# Substitutions in a helical minibinder against Thoeris protein ThsB

The binder covered a helical stretch and neighboring loops on the bacterial TIR-like protein ThsB, a surface mixing hydrophobic, polar and charged side chains. The starting design had 70 residues and approached it with two helices.

Target sequence: MKKLKVFISFDYEHDLDIKNNFIAQSQNVDIPFIISDISIKDPISEKWKIEARNRIQKSDCMIVLCGESTKDAKGVAAEVSIAQELNKRYILIKGRKKKEVTKPLNSLSEDQIIKWKWKDILKEINNLK

Starting binder: NIEIARARIEWYRRIKRIVRREIEKAREKARSSDGKTSYIYRPIVANLRMMWREFDRRERRAERYLAANQ

The predicted pose of the binder on its target:
């Protein structure tokens, strides 16, 4: 069975630890997807957005790891907008257990942040098949 | 231009500091006597070092631009 390709979106300035924890935990579970850790954002240049669009287009879905400042992360907002333009499914995950997190600026009102529980994450990803 | 290059250098330096801090944390786990923890964190350290080197490369390129245009 071919594994789904997942694009990970996160705030480089505040949430790199969240991304590392997600990657580490994903290696402890038998997951039906490949996590594509994404190219380095450059918020001063438009070139990275072209590369991000290509990678999101080739992925099967996007996961956004949400922290306290995700609403202010312009790179995450751009990637969410790209996913919406491409009709790519995306999942928002609560990246902080004990702190309130925020949704990306360009997310839809109906987009829910789901809890960081692997059973639920895997269920959501499998529903995309 | 020069202002953009300076802004890039500042941003790359900030990200490199964040990445270095995460490398230090991940290295402690990669050196764990618990073999499962070590196995999980060795590739994470490698990925973070690669990220640091990419930002370092971009910073050096922006620094060369400033040197050539001052």
């Amino acid at each position: 069975m071919k594994k789904l390709k997942v694009f990970i979106s996160f705030d480089y300035e505040h949430d790199l630890d969240i991304k590392n924890n997600f990657i580490a935990q994903s290696q402890n579970v038998d997951i039906p997807f490949i996590i594509s850790d994404i190219s380095i954002k450059d918020p001063i240049s438009e070139k990275w957005k072209i590369e991000a669009r290509n990678r999101i287009q080739k992925s099967d879905c996007m996961i956004v790891l949400c922290g306290e400042s995700t609403k202010d992360a312009k790179g995450v907002a751009a990637e969410v907008s790209i996913a919406q333009e491409l009709n790519k499914r995306y999942i928002l995950i609560k990246g902080r257990k004990k702190k309130e997190v925020t949704k990306p600026l360009n997310s839809l009102s109906e987009d829910q942040i789901i809890k960081w529980k692997w059973k639920d994450i895997l269920k959501e990803i499998n529903n995309l098949k | 231009n020069i202002e953009i290059a300076r802004a890039r250098i500042e941003w790359y330096r900030r990200i490199k500091r964040i990445v270095r801090r995460e490398i230090e944390k991940a290295r402690e786990k990669a050196r764990s006597s618990d073999g499962k923890t070590s196995y999980i964190y060795r590739p994470i350290v490698a990925n973070l070092r690669m990220m640091w080197r990419e930002f370092d490369r971009r910073e050096r390129r922006a620094e060369r631009y400033l040197a050539a245009n001052q």

All structures and outcomes were computed, not measured, with each effect taken from a comparison of predicted interface scores. Substitutions always refer to the binder, and each round was built on the current lead, the best design up to then.

## Round 1: E22L + E54P + F55L

Predicted binding was weaker with E22L + E54P + F55L than for the starting design. In the first helix, Leu22 stayed against target Leu16 and Asp17 but lacked glutamate's hydrogen bond to Asn20. In the second, Leu55 met target Ile40 instead of Tyr12, and Pro54 may have strained the backbone. The starting design remained the current lead.

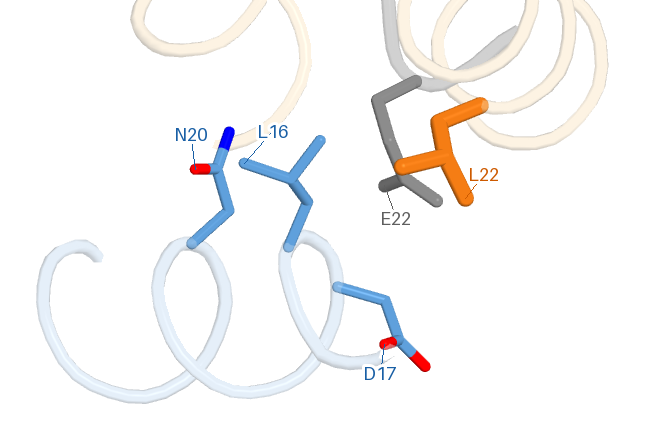
E22L beside target Leu16, Asp17 and Asn20, with the old side chain gray, the new one orange and target residues blue. The close-ups each come from a single predicted structure, whose polar contacts are dashed; only those that persist from model to model count as bonds in the text.

## Round 2: A7F

A7F produced a large predicted gain and became the current lead. In the first helix, alanine had only grazed target Ile44, whereas phenylalanine lay against both Pro43 and Ile44. The ring probably covered a hydrophobic loop patch that a methyl group could hardly reach.

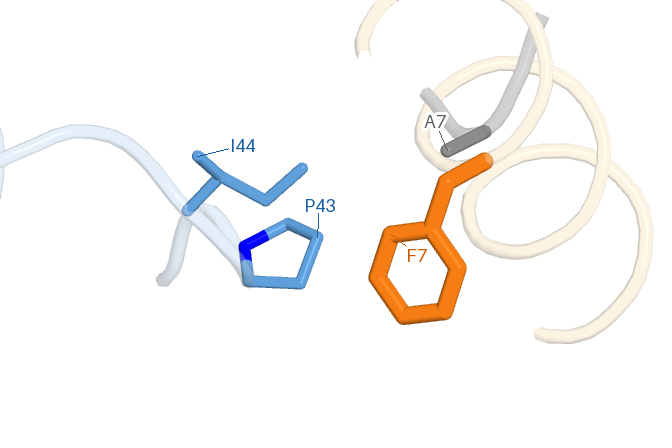
A7F with target Pro43 and Ile44.

## Round 3: E22P + I44M

E22P + I44M was far inferior by the score and was dropped. The model could not place this binder reliably. Binder Ile44 had rested on target Asn20, Ile23 and Ala24, where flexible methionine may have fitted poorly. Proline, lacking a backbone hydrogen-bond donor, could also have disrupted the first helix.

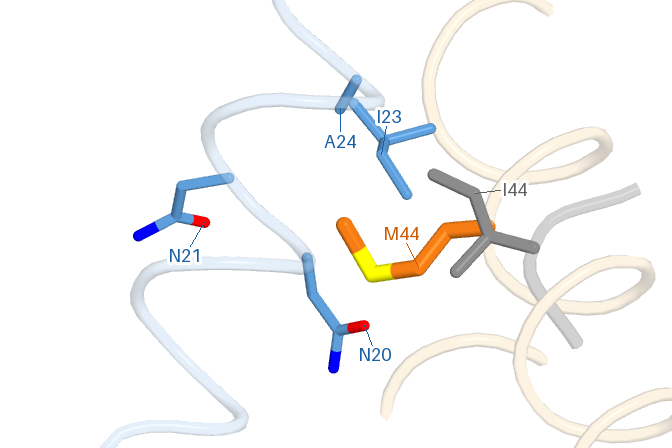
I44M near target Asn20, Asn21, Ile23 and Ala24.

## Round 4: V19A

V19A alone was expected to reduce affinity sharply and was not kept. Valine in the first helix had leaned on target Leu16, which alanine scarcely reached, and binder Leu48 also lost touch with target Asn20. The branched side chain probably supported packing beyond its own contact.

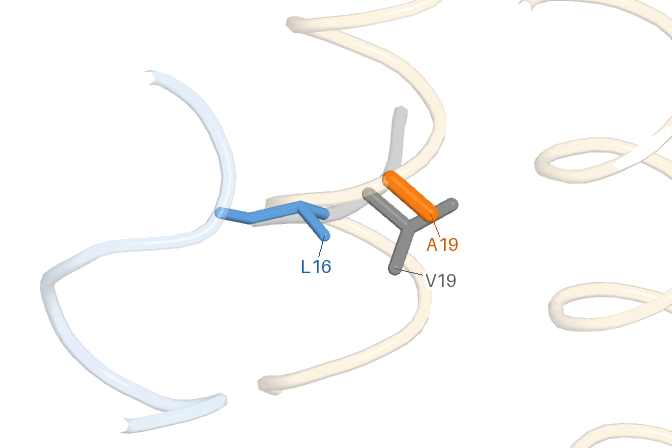
V19A beside target Leu16.

## Round 5: R42K + P43S + F55Y

R42K + P43S + F55Y was predicted to stabilize the complex and became the current lead. Tyr55 kept phenylalanine's contact with target Ile40, left Tyr12, and both touched Lys41 and hydrogen-bonded to its backbone. Binder positions 42 and 43 had no lasting target contact before or after. The added hydroxyl was a plausible contributor, but so was removing a proline from the second helix.

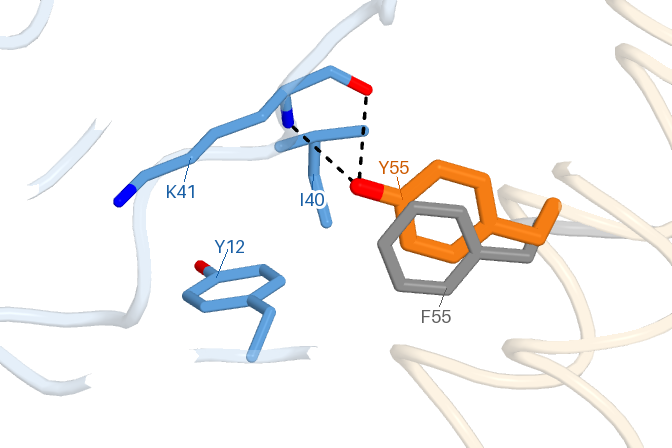
F55Y with target Tyr12, Ile40 and Lys41.

## Round 6: Y41E + L48Q

Y41E + L48Q brought a large predicted loss and was discarded. No dependable binding arrangement emerged. In the second helix, Tyr41 had covered target Ala24 and Leu48 had met target Leu16. Polar replacements probably suited these nonpolar partners poorly, though their effects were not separated.

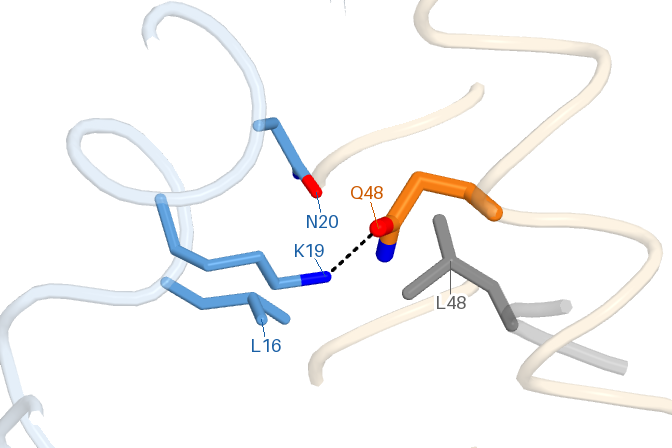
L48Q near target Leu16, Lys19 and Asn20.

## Round 7: I4A + I18V

I4A + I18V left the score essentially unchanged, so the current lead stood. Ala4 retained little of isoleucine's contact with target Ile44, while Val18 kept target Leu16 but lost Glu13. Both first-helix positions appeared to tolerate smaller side chains.

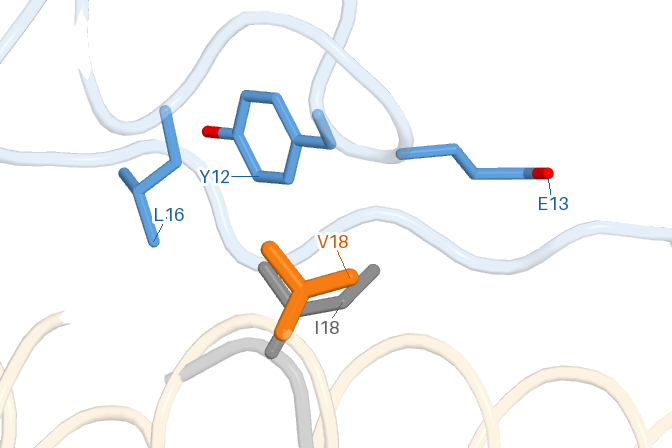
I18V with target Tyr12, Glu13 and Leu16.

## Round 8: R8Q + E10A + W11H

Predicted binding was much weaker with R8Q + E10A + W11H, which was set aside. Neutral Gln8 reduced a salt bridge with target Asp42 to a hydrogen bond. His11 bonded to target Tyr12 and kept Pro43, but gave up tryptophan's contacts with Glu13 and Lys41. Position 10 had no steady partner either way. Binder Phe7 also came off target Pro43, suggesting a looser hold on the loop.

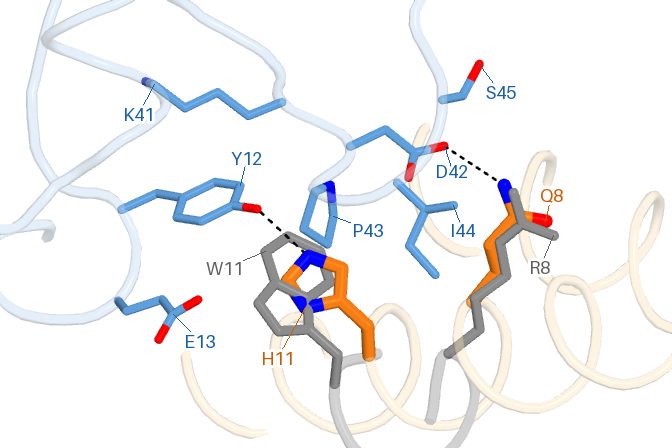
W11H and R8Q with target Tyr12, Glu13 and the Lys41 to Ser45 loop.

## Round 9: K36L + Y41N

K36L + Y41N was predicted to destabilize the complex severely and went no further. Its placement was uncertain. A leucine side chain could not reproduce the hydrogen bond from binder Lys36 to the backbone of target Gln27, and asparagine offered target Ala24 little nonpolar surface. Either change could have been responsible.

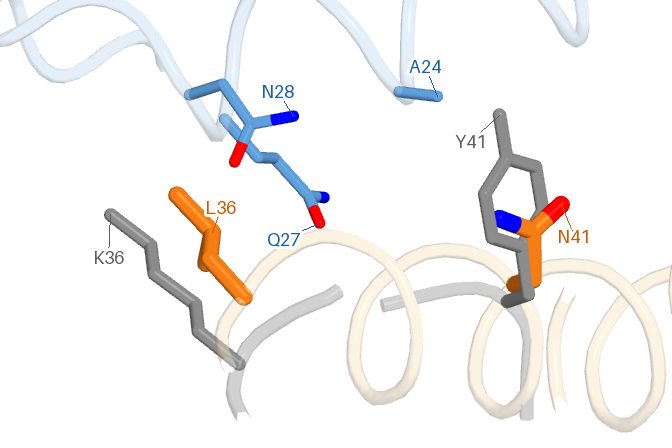
K36L and Y41N, laid onto the earlier design's pose, near target Ala24, Gln27 and Asn28.

## Round 10: Y41W + M51E

Y41W + M51E was superior by the score and became the current lead. The larger ring of Trp41 extended from target Ala24 to Asn20 and Asn21. Where Met51 had simply touched target Tyr12, glutamate hydrogen-bonded to Tyr12 and Ser39 and also met Ile40. Broader aromatic coverage and a carboxylate facing hydroxyl-bearing residues could both have helped. Meanwhile, binder Val19 shifted from target Leu16 to Tyr12.

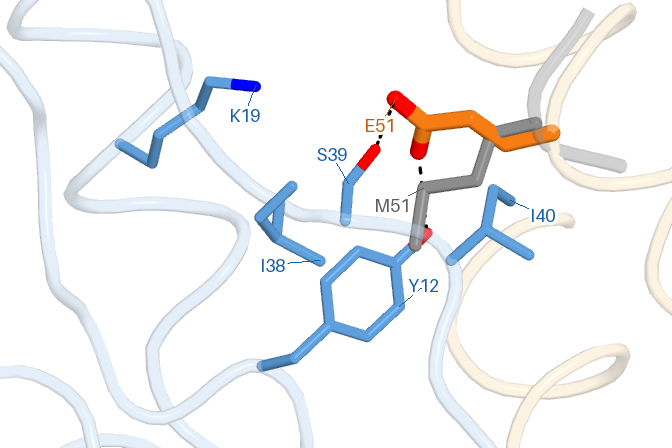
M51E with target Tyr12, Lys19, Ile38, Ser39 and Ile40.

## Round 11: R8Q + W11H + M50F

R8Q + W11H + M50F was expected to reduce affinity and was not adopted. Gln8 lost the salt bridge to target Asp42, keeping only Ile44. His11 held target Pro43 but neither Glu13 nor Lys41. Phe50, like the methionine before it, found no regular target partner to offset these losses.

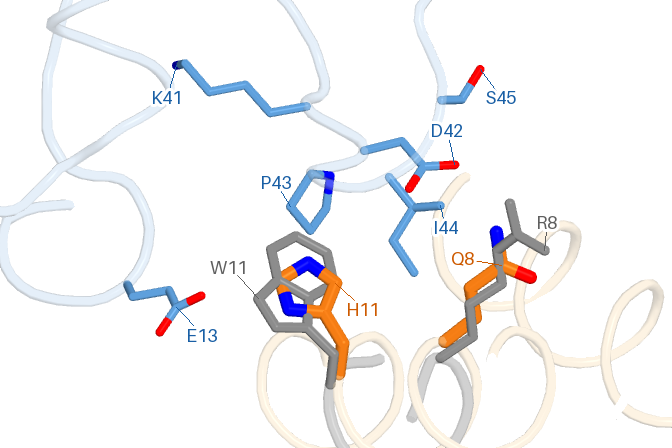
R8Q and W11H with target Glu13 and the Lys41 to Ser45 loop.

## Round 12: W11L + I15V + V19A

W11L + I15V + V19A gave a predicted loss, leaving the current lead in place. The binder settled in a different position. Leu11 and Val15 moved to target Ile40, abandoning their predecessors' contacts around Glu13, and Ala19 lost target Tyr12. Shrinking three side chains along one helix face may have removed the shape that held it in register.

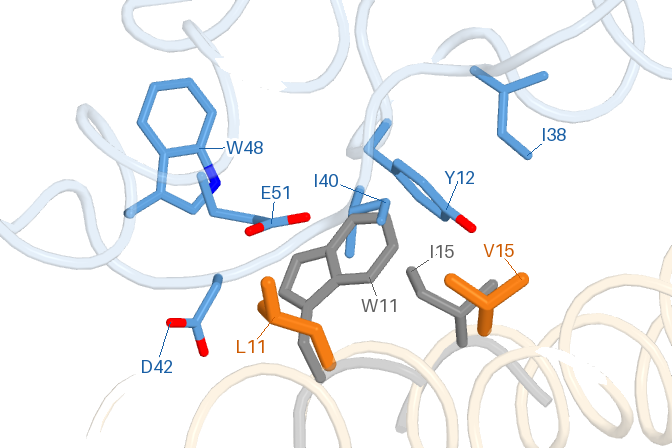
W11L and I15V, with the old binder laid onto the new pose, near target Tyr12, Ile40, Asp42 and Glu51.

## Round 13: R8Q + I15V

R8Q + I15V was inferior by the score and was dropped. Gln8 hydrogen-bonded to target Asp42 without arginine's charge or its packing against Pro43 and Ile44. Val15 kept target Tyr12 but lost Glu13, as did binder Trp11. Weaker anchoring at both loops was a possible cause.

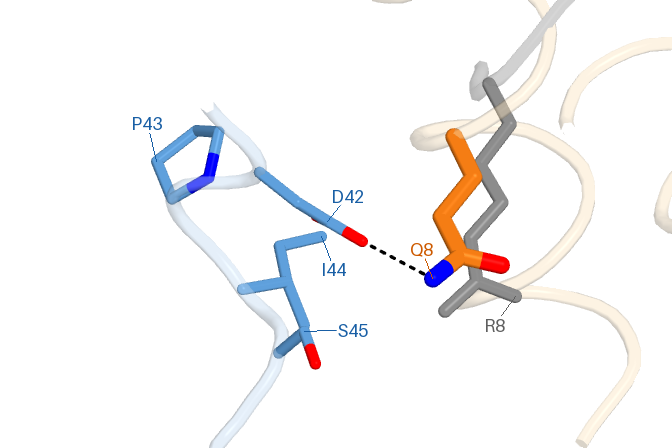
R8Q beside target Asp42, Pro43, Ile44 and Ser45.

## Round 14: W11H + I15V

With W11H + I15V, predicted binding was about the same, and the pair was not carried forward. His11 kept only target Pro43, and Val15 just brushed target Tyr12 and Glu13. The thinner contacts did not explain the unchanged result. Since each substitution had fared worse alongside R8Q, losing binder Arg8 probably contributed to those earlier declines.

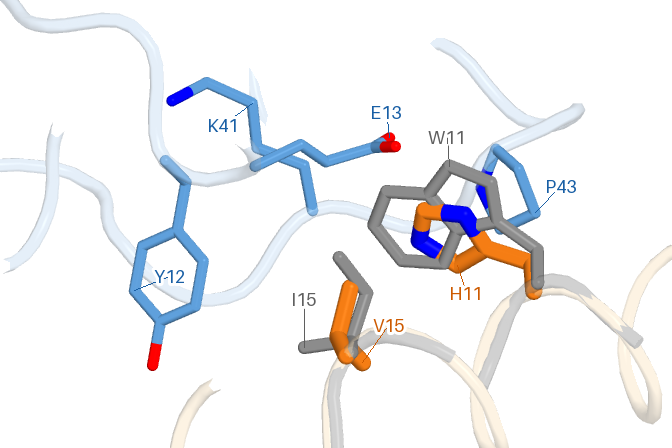
W11H and I15V with target Tyr12, Glu13, Lys41 and Pro43.

## Round 15: E22R + K36P + I44L

A large predicted loss followed E22R + K36P + I44L, which was discarded. The model found no convincing arrangement, although Arg22 might have complemented target Asp17. Proline removed binder Lys36's links to target Gln27, Asn28 and Asp30, and leucine altered the branching that faced target Ile23 and Ala24. No single cause could be assigned.

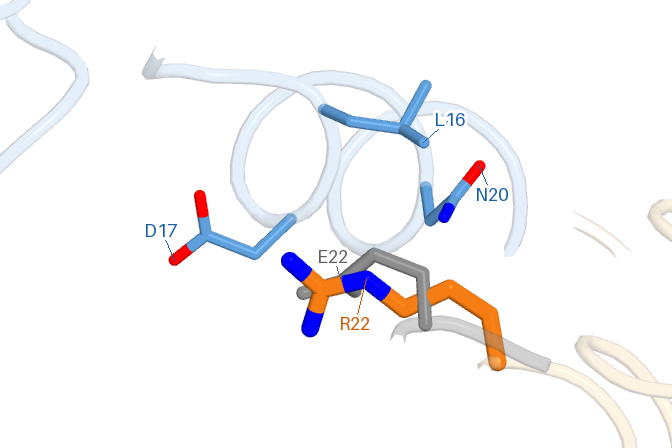
E22R near target Leu16, Asp17 and Asn20.

## Round 16: E22D + R58Y

E22D + R58Y was predicted to destabilize the complex greatly and was not retained. The binder's position was again unresolved. Aspartate kept the negative charge near target Asp17 with less chain to lay against Leu16. Tyrosine may have been unable to replace the hydrogen bond from binder Arg58 to the backbone of target Lys41.

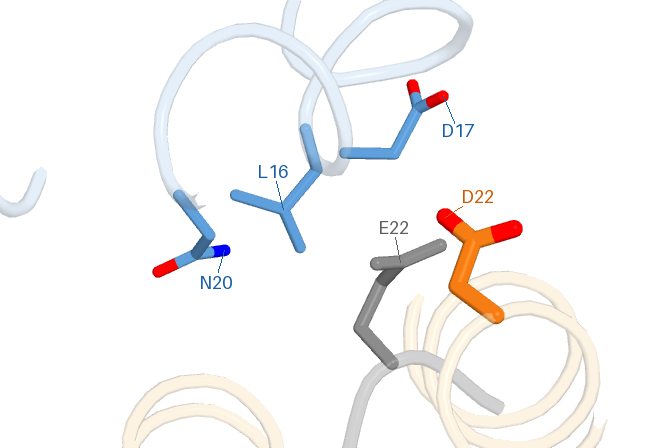
E22D near target Leu16, Asp17 and Asn20.

## Round 17: R8Q + K25R

R8Q + K25R was comparable by the score and did not displace the current lead. Gln8 again traded the salt bridge with target Asp42 for a hydrogen bond. In the same helix, Lys25 had hardly reached the target, whereas Arg25 hydrogen-bonded to Asn21 and the backbone of Asp17. These bonds may have compensated, though K25R was never tested alone.

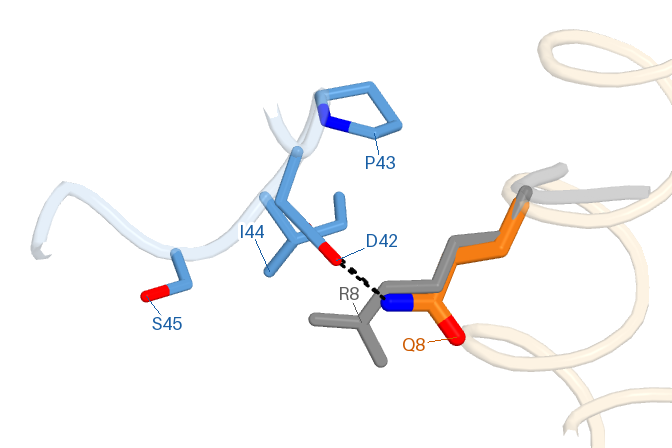
R8Q with target Asp42, Pro43, Ile44 and Ser45.

## The final design

The round 10 design was the overall best, carrying A7F + Y41W + R42K + P43S + M51E + F55Y. It was far superior to the start by the score, and its interface was predicted with confidence.

Final binder: NIEIARFRIEWYRRIKRIVRREIEKAREKARSSDGKTSYIWKSIVANLRMEWREYDRRERRAERYLAANQ

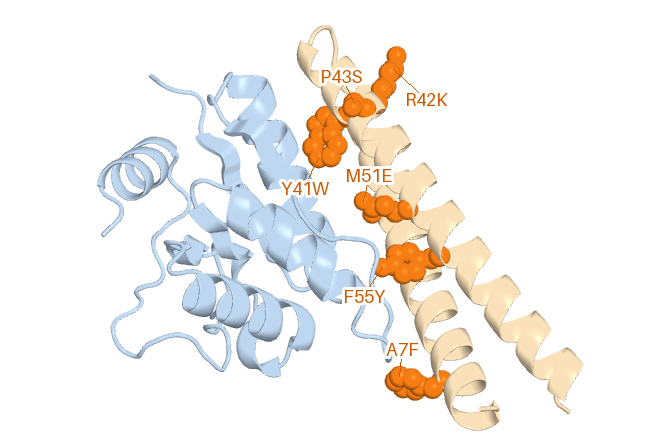
The final complex, with the target pale blue, the binder pale orange and side chains that differ from the start as orange spheres.

## What the predictions favored

The clearest preferences, each from a single substitution, were phenylalanine at binder position 7, over target Pro43 and Ile44, and valine rather than alanine at position 19, near target Leu16 and Tyr12.

The other evidence came from combinations. Along the target helix, the predictions favored a large aromatic at binder position 41 and hydrophobic Ile44 and Leu48. The target loops suited polar partners: binder Arg8 for Asp42, Glu51 for Tyr12 and Ser39, and Tyr55 and Arg58 for the Lys41 backbone. Binder Lys36 supplied a positive charge for target Asp30. Binder Glu22 lay near a like charge, yet every variant replacing it fared worse.

Binder positions 4, 11, 15 and 18 tolerated some trimming. The changes to avoid were those common to the predicted losses: prolines introduced into helices, smaller polar residues at positions 41 and 48, alanine at 19, and removal of Arg8 without new contacts to compensate.